Antibody replacements against a bacterial YruB-family glutaredoxin-like protein

The surface this antibody Fv covers on its target, a bacterial glutaredoxin-like protein of the YruB family, centres on one face of a helix and the loop that follows it. The helix offers small hydrophobic side chains and an aspartate, the loop presents a histidine and a methionine, and a proline and a phenylalanine form a neighbouring patch. Binding was never measured: all structures and outcomes here come from a structure prediction model.

Target sequence: MKVTVYSTTTCPFCRMLRDYLYSKSIQYEDVLLEEHPDRVDEAVSNSAHMGVPVTVVINDDGSKQTVIGFNKEKLDQIFK

Starting design: VH: QVQLVQSGAEVKKPGASVKVSCKAFGYTSTFYAIHWVRQAPGQGLEWVGWIYRGSPITRYAQKFQGRVTMTRDTSISTAYMELSRLRSDDTAVYYCARSDVFPQEGLDSWGQGTMVTVSS VL: DIQMTQSPSSVSASVGDRVTIACQASQYVGYDLNWYQQRPGKAPQLLIYAASRLHSGVPSRFSGSGSGTDFTLTINSLQPEDFATYYCQQLLEPPYTFGGGTKLEIK

Backbone model:
Amino acid sequence: MKVTVYSTTTCPFCRMLRDYLYSKSIQYEDVLLEEHPDRVDEAVSNSAHMGVPVTVVINDDGSKQTVIGFNKEKLDQIFK
Amino acid sequence: QVQLVQSGAEVKKPGASVKVSCKAFGYTSTFYAIHWVRQAPGQGLEWVGWIYRGSPITRYAQKFQGRVTMTRDTSISTAYMELSRLRSDDTAVYYCARSDVFPQEGLDSWGQGTMVTVSS
Amino acid sequence: DIQMTQSPSSVSASVGDRVTIACQASQYVGYDLNWYQQRPGKAPQLLIYAASRLHSGVPSRFSGSGSGTDFTLTINSLQPEDFATYYCQQLLEPPYTFGGGTKLEIK
Repeated sequence: MKVTVYSTTTCPFCRMLRDYLYSKSIQYEDVLLEEHPDRVDEAVSNSAHMGVPVTVVINDDGSKQTVIGFNKEKLDQIFK
Repeated sequence: QVQLVQSGAEVKKPGASVKVSCKAFGYTSTFYAIHWVRQAPGQGLEWVGWIYRGSPITRYAQKFQGRVTMTRDTSISTAYMELSRLRSDDTAVYYCARSDVFPQEGLDSWGQGTMVTVSS
Repeated sequence: DIQMTQSPSSVSASVGDRVTIACQASQYVGYDLNWYQQRPGKAPQLLIYAASRLHSGVPSRFSGSGSGTDFTLTINSLQPEDFATYYCQQLLEPPYTFGGGTKLEIK
């Protein structure tokens, strides 16, 4: 399972998501878009969404799940 | 100062298509989306869809899926919305509006609107 | 789709009054809620983003509050130029739906 989060440092939902992932001990790459403008197109392409946070989970079988914003119900389903 | 300038008013018959343009001026960033929002006479605002400037990623409201196509030509900073199989209830002012993809600060620039009239 | 319900649909007020407009989302939208002002015959203009943050150039008599599903736009000391229609919009997930609008009229 590979977890990538597209985020900003000041976004309230991004902070809630970081707190959630920390509480679950989930390893993830945090792509801070202020520091990585070269990855903005990637973030939009993965979600077809114009905002953060976006959580992309790539399972070992190559399947992909995307969570837009802080959706605890969907995150709980992914990170049981 | 950012400005969005739209193409002129259109009169169409039912069953036709219309293509509205939205040219952006004064932008220094490529990380924005153009939204299309319509307003029927005397009615509220209705979101139609958006297109990302950086790549041709689009999202459409379900009621327009299959009838709307949004495109852009980055070389002339212009976005387009094409609506096909027009019917009388498509009569509205069609606005383009800009947002940054992050941070989300809402639709902070709006075009002047394009009146599309569909009548038999 | 997330439905946005505004109330009231219209309000009559006098210059100097305090006016409050409500917006309710059918689902959680967190802080991804914007307010727009539309004067007759004009395009909408952004007033407030992220529920409570004033857009550049917006007078401080405008304020926004709320989170989750329930949001409020407040205009303190109403001015003649504030007579317009006001819309909320959620930007959490497509379709980025608008409320039905609240028309603010001079009493």

Binder residues carry H: for the heavy chain or L: for the light chain, and target residues have no prefix. Numbering is sequential along each chain. Each trial modifies the baseline, the best design so far, and its replacements are carried forward only where stated.

1. Problem: What do H:I57V, L:D32T and L:L91I do to the starting design? Solution: They leave predicted binding about the same. The smaller H:Val57 still rests against Val44, Ser45 and Ala48. The light-chain replacements give up a contact with Phe13 and a faint one with His49, suggesting that neither contributes much here.

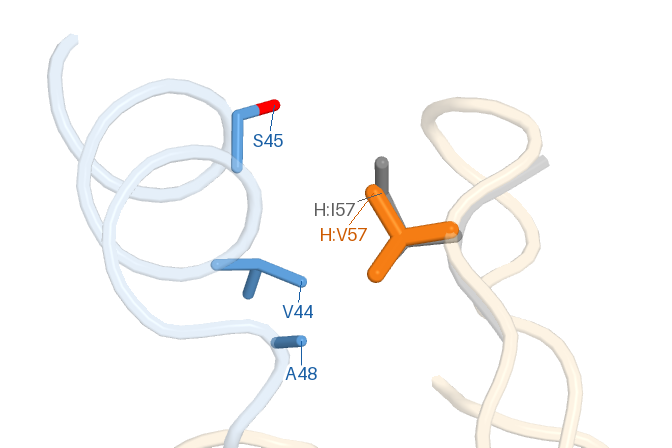
H:I57V is shown with the old side chain in gray, the new one in orange, and target residues Val44, Ser45 and Ala48 in blue. Each close-up shows one of several predicted models, with close polar atoms joined by dashes; some don't hold up in repeat predictions, and the text doesn't count them.

2. Problem: How does H:V101I fare alongside L:G30E? Solution: The pair comes out behind in the prediction. H:Val101 lies against Val44 and Met50 and forms a backbone hydrogen bond with Gly51, while L:Gly30 grazes Phe13. The model cannot place the variant reliably, so crowding at either site is only a possible explanation.

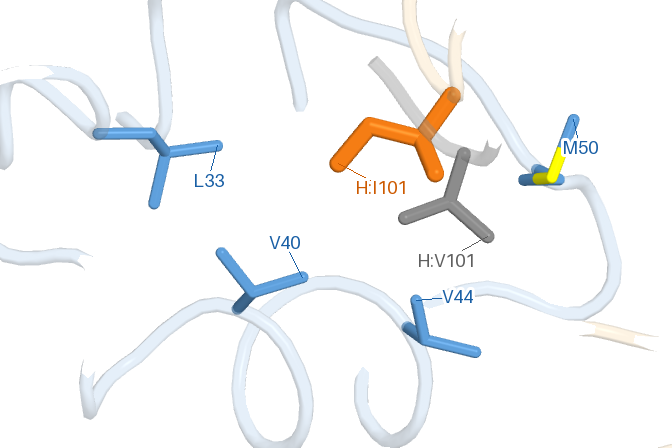
H:V101I is shown with Leu33, Val40, Val44 and Met50.

3. Problem: What happens when H:F102L and L:Y96M remove two aromatic rings? Solution: The variant is predicted to bind more tightly and becomes the baseline. H:Phe102 touches Thr8, Leu33 and Val40, whereas leucine sits against Leu33 and Glu34. L:Met96 only brushes His49, giving up tyrosine's hydrogen bond to it and packing against Met50. Nearby, H:Tyr52 gains Met50 and H:Val101 shifts from Val44 to Val40. This repacking may outweigh the losses, but neither replacement can be credited alone.

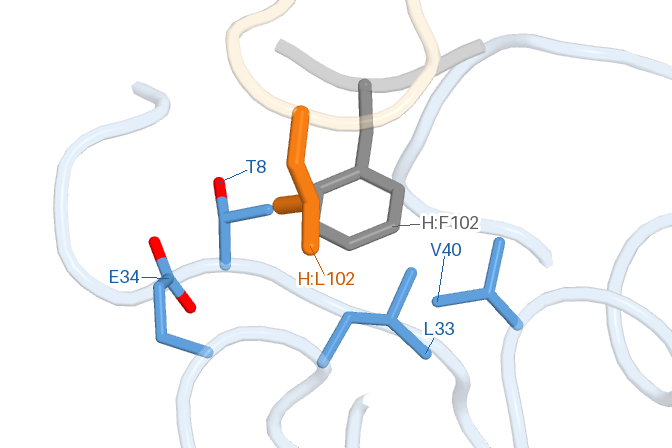
H:F102L is shown with Thr8, Leu33, Glu34 and Val40.

4. Problem: What is the effect of L:R53F with L:L91Q? Solution: The prediction is about level with the baseline. L:Arg53 and L:Leu91 make only glancing contact with Thr10 and His49, respectively, and their replacements find no steady partner. There seems to be little to lose at these positions in this pose.

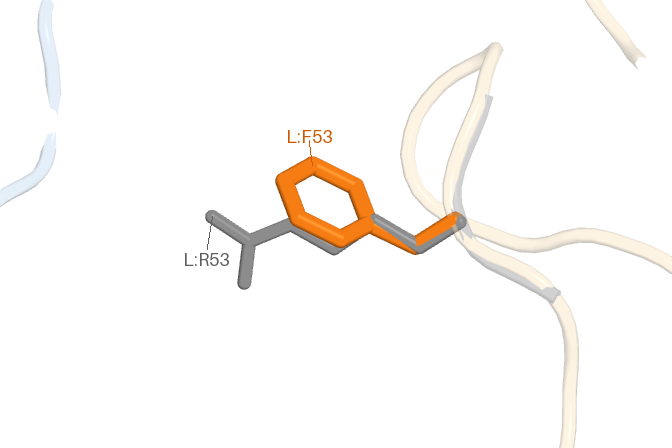
L:R53F is shown with the old binder laid onto the new pose and no target residue near enough to draw.

5. Problem: How do H:S99Q and H:Q104N, both in the CDR-H3 loop, compare with the baseline? Solution: They come out ahead in the prediction, and both are carried forward. Glutamine packs against Met50, which the short H:Ser99 hardly reaches. H:Asn104 keeps a hydrogen bond to the Met50 backbone but lets go of Gly51 and Val52, and H:Arg59 loses its bond to the Ala48 backbone. Closer enclosure of Met50 plausibly compensates.

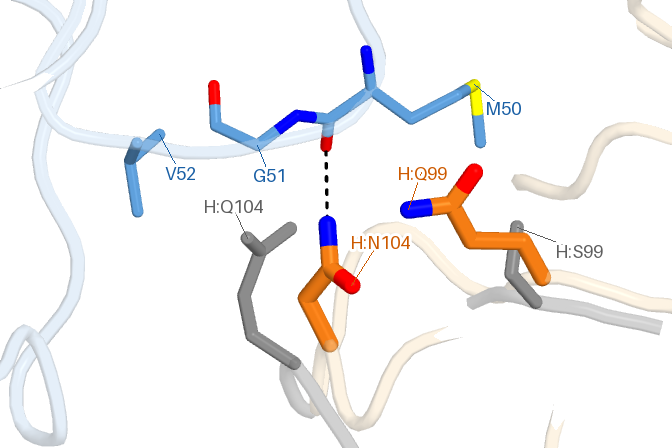
H:Q104N and H:S99Q are shown with Met50, Gly51 and Val52.

6. Problem: What follows from two tryptophans, H:Y52W and H:N104W? Solution: They are predicted to impair binding greatly. H:Trp52 retains tyrosine's hydrogen bond to Asp41 and its contacts with Val44 and Met50. H:Trp104 leans on Gly51 without asparagine's bond to the Met50 backbone, and L:Arg53 loses a bond it makes to the Thr10 backbone in this baseline. The bulky rings may shift the binder enough to break these polar links.

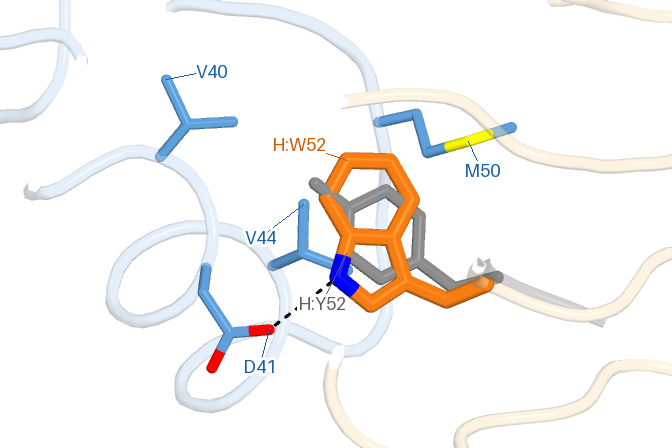
H:Y52W is shown with Val40, Asp41, Val44 and Met50.

7. Problem: How does the design respond to H:W50M and H:S55Y in CDR-H2? Solution: It is much less likely to bind, by the model. H:Trp50 spans Ala48 and Met50 on the target, while its replacement reaches only the latter. H:Tyr55 packs against Asp41 and Ser45, which serine merely skims, but H:Leu102 loses Glu34. The broad tryptophan ring may support the target loop in a way that a flexible chain cannot.

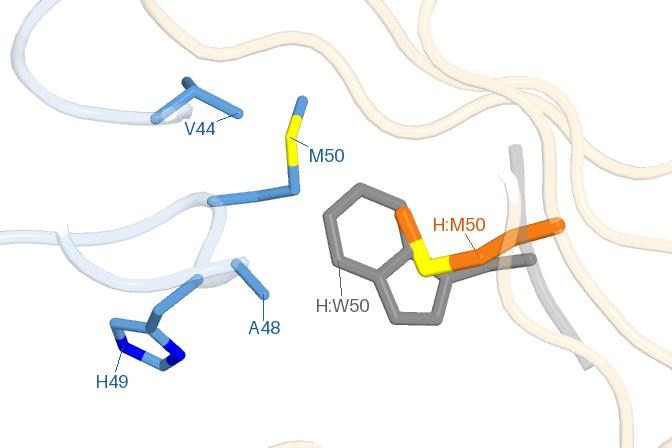
H:W50M is shown with the target's Val44, Ala48, His49 and Met50.

8. Problem: Where do H:Q99F and L:Y31I leave the design? Solution: It falls behind in the prediction. H:Phe99 meets Met50 as glutamine does, and L:Ile31 adds Pro12 to tyrosine's contact with Phe13. The hydrogen bond from L:Arg53 to Thr10 disappears, but otherwise the contacts do not explain the decline.

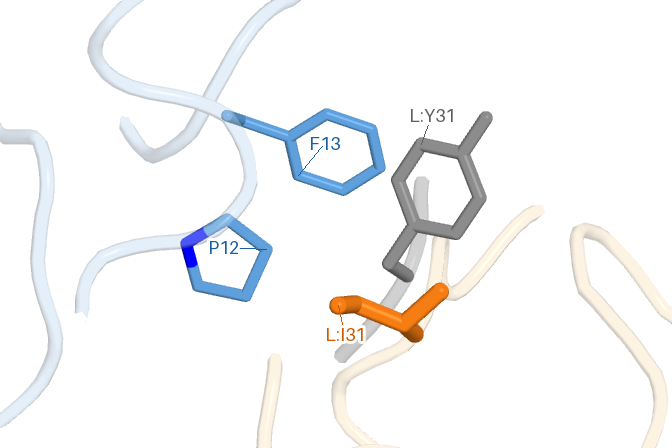
L:Y31I is shown with Pro12 and Phe13.

9. Problem: What happens when H:L102K and L:L91D introduce charges? Solution: Predicted binding becomes much weaker. H:Leu102 now lies against Thr8, Leu33 and Glu34, whereas lysine keeps only Leu33 and bonds to its backbone. L:Asp91 bonds through its own backbone to His49, which leucine only grazes. However, H:Asn104 and L:Arg53 lose their bonds to Met50 and Thr10. The new bonds may not repay these losses and the cost of shielding charges from water.

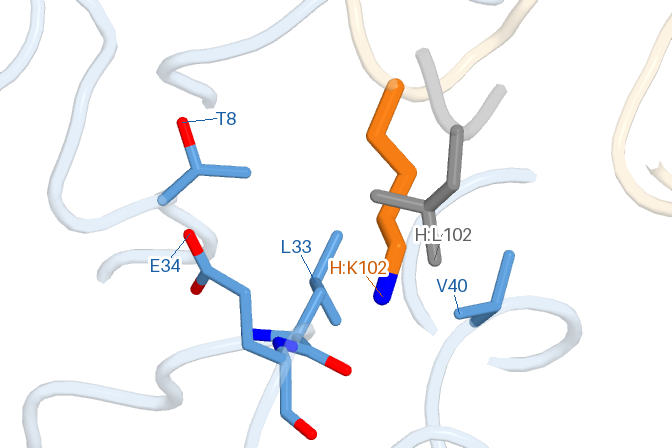
H:L102K is shown with Thr8, Leu33, Glu34 and Val40.

10. Problem: How do H:Y52G, H:Q99I and L:Y28L fare together? Solution: They come out far behind in the prediction. In the baseline, H:Tyr52 bonds to Asp41 and covers Val44 and Met50, H:Gln99 touches Met50, and L:Tyr28 bonds to the Phe70 backbone and rests on Asn71. The variant has no dependable pose. Glycine removes a side chain that bridges helix and loop, a plausible but unisolated cause.

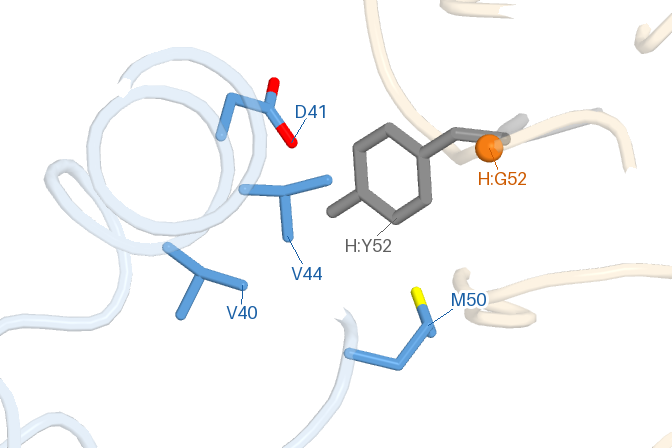
H:Y52G is shown with Val40, Asp41, Val44 and Met50, with the variant laid onto the earlier pose.

11. Problem: What does the model make of H:Y52R with H:N104H? Solution: It rates the variant far less likely to bind. The replaced residues hydrogen-bond to Asp41 and the Met50 backbone, and no trustworthy arrangement emerges without them. Arginine could in principle pair with Asp41, but it may be a poor substitute for a ring lying over Val44 and Met50.

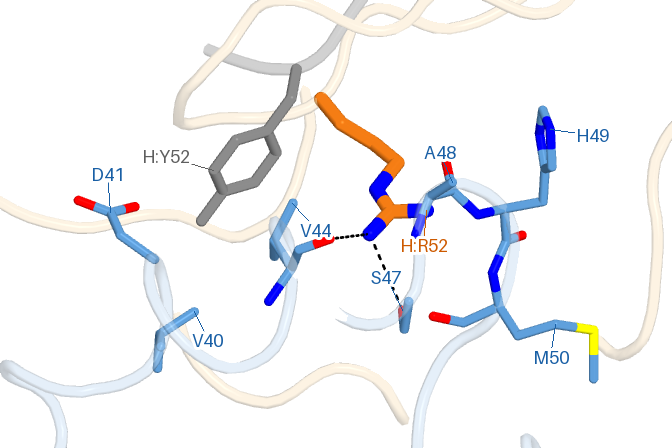
H:Y52R is shown with target residues including Asp41, Val44 and Met50.

12. Problem: What results from H:F31V, H:Y52L and H:N104Q? Solution: The design is predicted to bind much more weakly. It gives up the ring of H:Phe31, which covers Pro37 and Val40, and the H:Tyr52 hydroxyl that can bond to Asp41. It also lengthens the side chain that meets the Met50 backbone. Its placement is uncertain, so a poorer fit to the helix remains an inference.

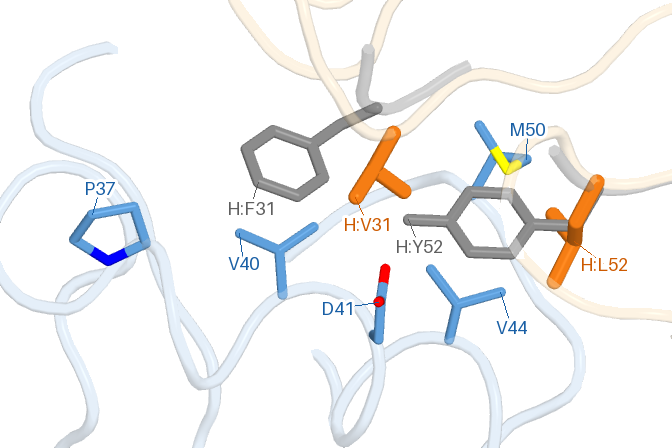
H:Y52L and H:F31V are shown on the earlier pose with Pro37, Val40, Asp41, Val44 and Met50.

13. Problem: How do H:F31H and H:Q99S affect the design? Solution: They are predicted to impair binding. Histidine keeps phenylalanine's contacts with Pro37 and Val40, though it is a more polar partner for them. Serine scarcely reaches Met50, and the L:Arg53 bond to Thr10 is lost. The result agrees with trial 5 in suggesting that the reach of H:Gln99 matters.

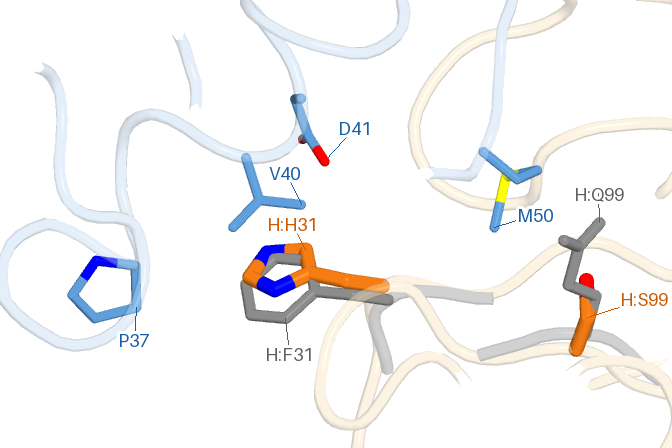
H:F31H and H:Q99S are shown with Pro37, Val40, Asp41 and Met50.

14. Problem: What comes of combining H:Y32T, H:V101L and L:R53K? Solution: The combination is less likely to bind, by the model. H:Thr32, like tyrosine, only skims Met50. H:Leu101 keeps Met50 but trades Val40 for Gly51, while L:Lys53 loses the Thr10 bond and most of the contact with Pro12. These losses may outweigh a new bond from H:Gln99 to the Met50 backbone.

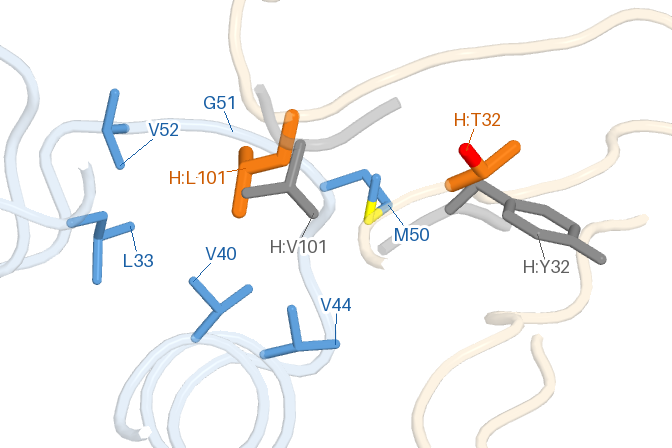
H:V101L and H:Y32T are shown with target residues including Val40, Met50 and Gly51.

15. Problem: How does a variant with H:F31W, H:Y52L and H:I57Y compare? Solution: The prediction puts it far behind. All three original residues lie along the helix: H:Phe31 at Pro37 and Val40, H:Tyr52 at Asp41 and Val44, and H:Ile57 at Val44 and Ser45. Leucine cannot supply the side-chain bond to Asp41, and the larger rings may crowd the helix, but the pose is too uncertain to tell.

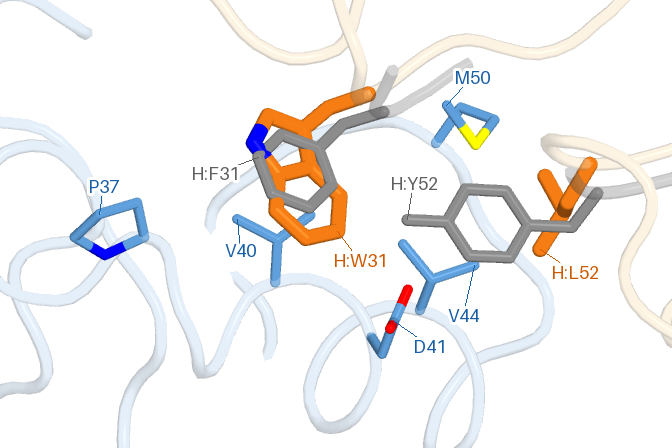
H:Y52L and H:F31W are shown with Pro37, Val40, Asp41, Val44 and Met50.

16. Problem: What happens when H:Y52R is paired with L:R53F? Solution: Much weaker binding is predicted. The side chains that bond to Asp41 and the Thr10 backbone are both replaced, and the model finds no convincing pose. Trials 4 and 11 point toward H:Y52R as the cause, although L:Arg53 has more contact to lose now than in trial 4.

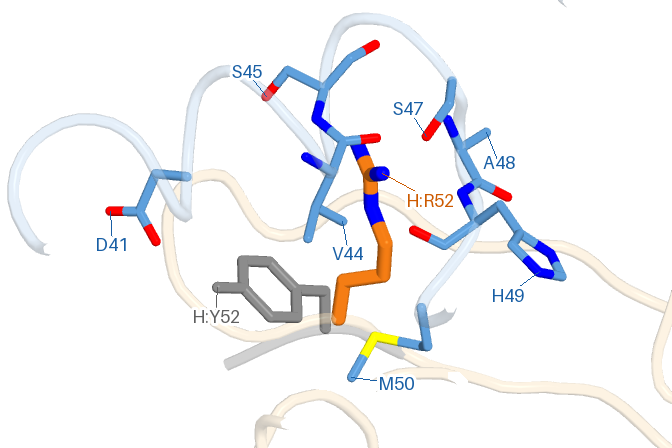
H:Y52R is shown on the earlier pose with target residues including Asp41, Val44 and Met50.

17. Problem: What is the effect of H:G54I with H:I57R? Solution: By the model, binding becomes far less likely. H:Gly54 sits at the edge of Asp41, and H:Ile57 rests on Val44 and Ser45. No reliable new contacts can be read. Isoleucine may strain a loop that accommodates glycine, or arginine may be too long and polar for a site that accepts valine in trial 1.

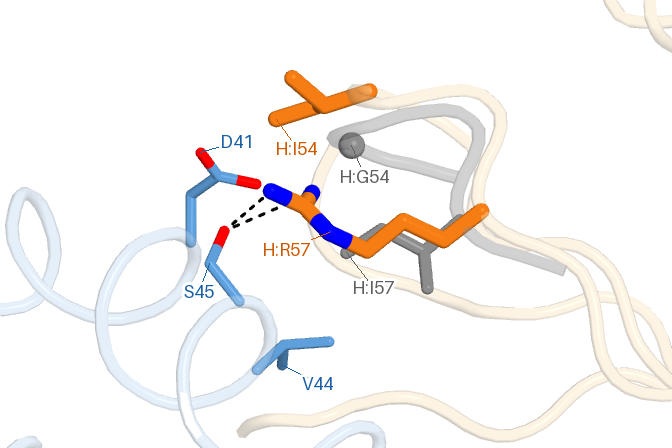
H:I57R and H:G54I are shown with Asp41, Val44 and Ser45.

18. Problem: Where do H:V101M, L:Y28L and L:M96Y leave the design? Solution: They are predicted to improve binding, and all three are kept. H:Met101 holds valine's contacts with Val40 and Met50. The restored L:Tyr96 packs against His49 and hydrogen-bonds to it, where methionine has no steady partner, and H:Trp50 also gains His49. L:Leu28 gives up Phe70 and Asn71. Engaging His49 may be worth more than those contacts, though the three effects are not separated.

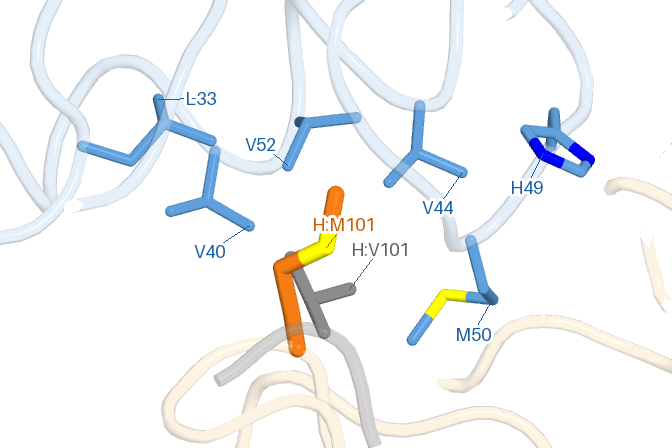
H:V101M is shown with target residues including Val40, His49 and Met50.

The design from trial 18 is the best of the series. It comes out far ahead of the start in the prediction, with moderate confidence in its interface. It differs from the start by H:S99Q, H:V101M, H:F102L, H:Q104N and L:Y28L.

Final design: VH: QVQLVQSGAEVKKPGASVKVSCKAFGYTSTFYAIHWVRQAPGQGLEWVGWIYRGSPITRYAQKFQGRVTMTRDTSISTAYMELSRLRSDDTAVYYCARQDMLPNEGLDSWGQGTMVTVSS VL: DIQMTQSPSSVSASVGDRVTIACQASQLVGYDLNWYQQRPGKAPQLLIYAASRLHSGVPSRFSGSGSGTDFTLTINSLQPEDFATYYCQQLLEPPYTFGGGTKLEIK

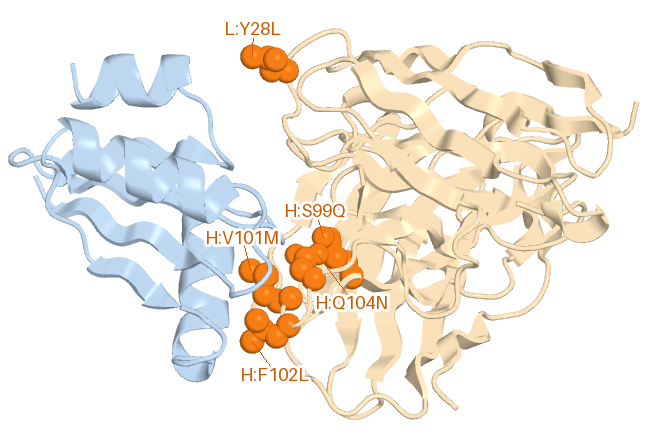
The whole final complex is shown with the target in pale blue, the binder in pale orange, and side chains that differ from the start as orange spheres.

The predictions favor a binder that surrounds Met50 while covering the adjacent helix, although preferences at single positions are inferred from grouped replacements. Around Met50, they favor the broad ring of H:Trp50, the reach of H:Gln99, a flexible, unbranched H:Met101, and the short amide of H:Asn104 bonded to the target backbone. Along the helix, they favor H:Tyr52, which combines packing with a hydrogen bond to Asp41, flanked by H:Phe31 and a compact hydrophobic residue such as H:Ile57 or H:Val57. H:Leu102 against Leu33, L:Tyr96 bonded to His49, L:Tyr31 over Pro12 and Phe13, and L:Arg53 at the Thr10 backbone complete the interface.

The predictions argue most consistently against replacing H:Tyr52, since every variant that does so falls far behind, even the tryptophan variant that keeps the Asp41 bond. They also disfavor designs with a positive charge in place of H:Ile57 or H:Leu102, a ring in place of H:Asn104, or leucine or isoleucine at heavy-chain position 101.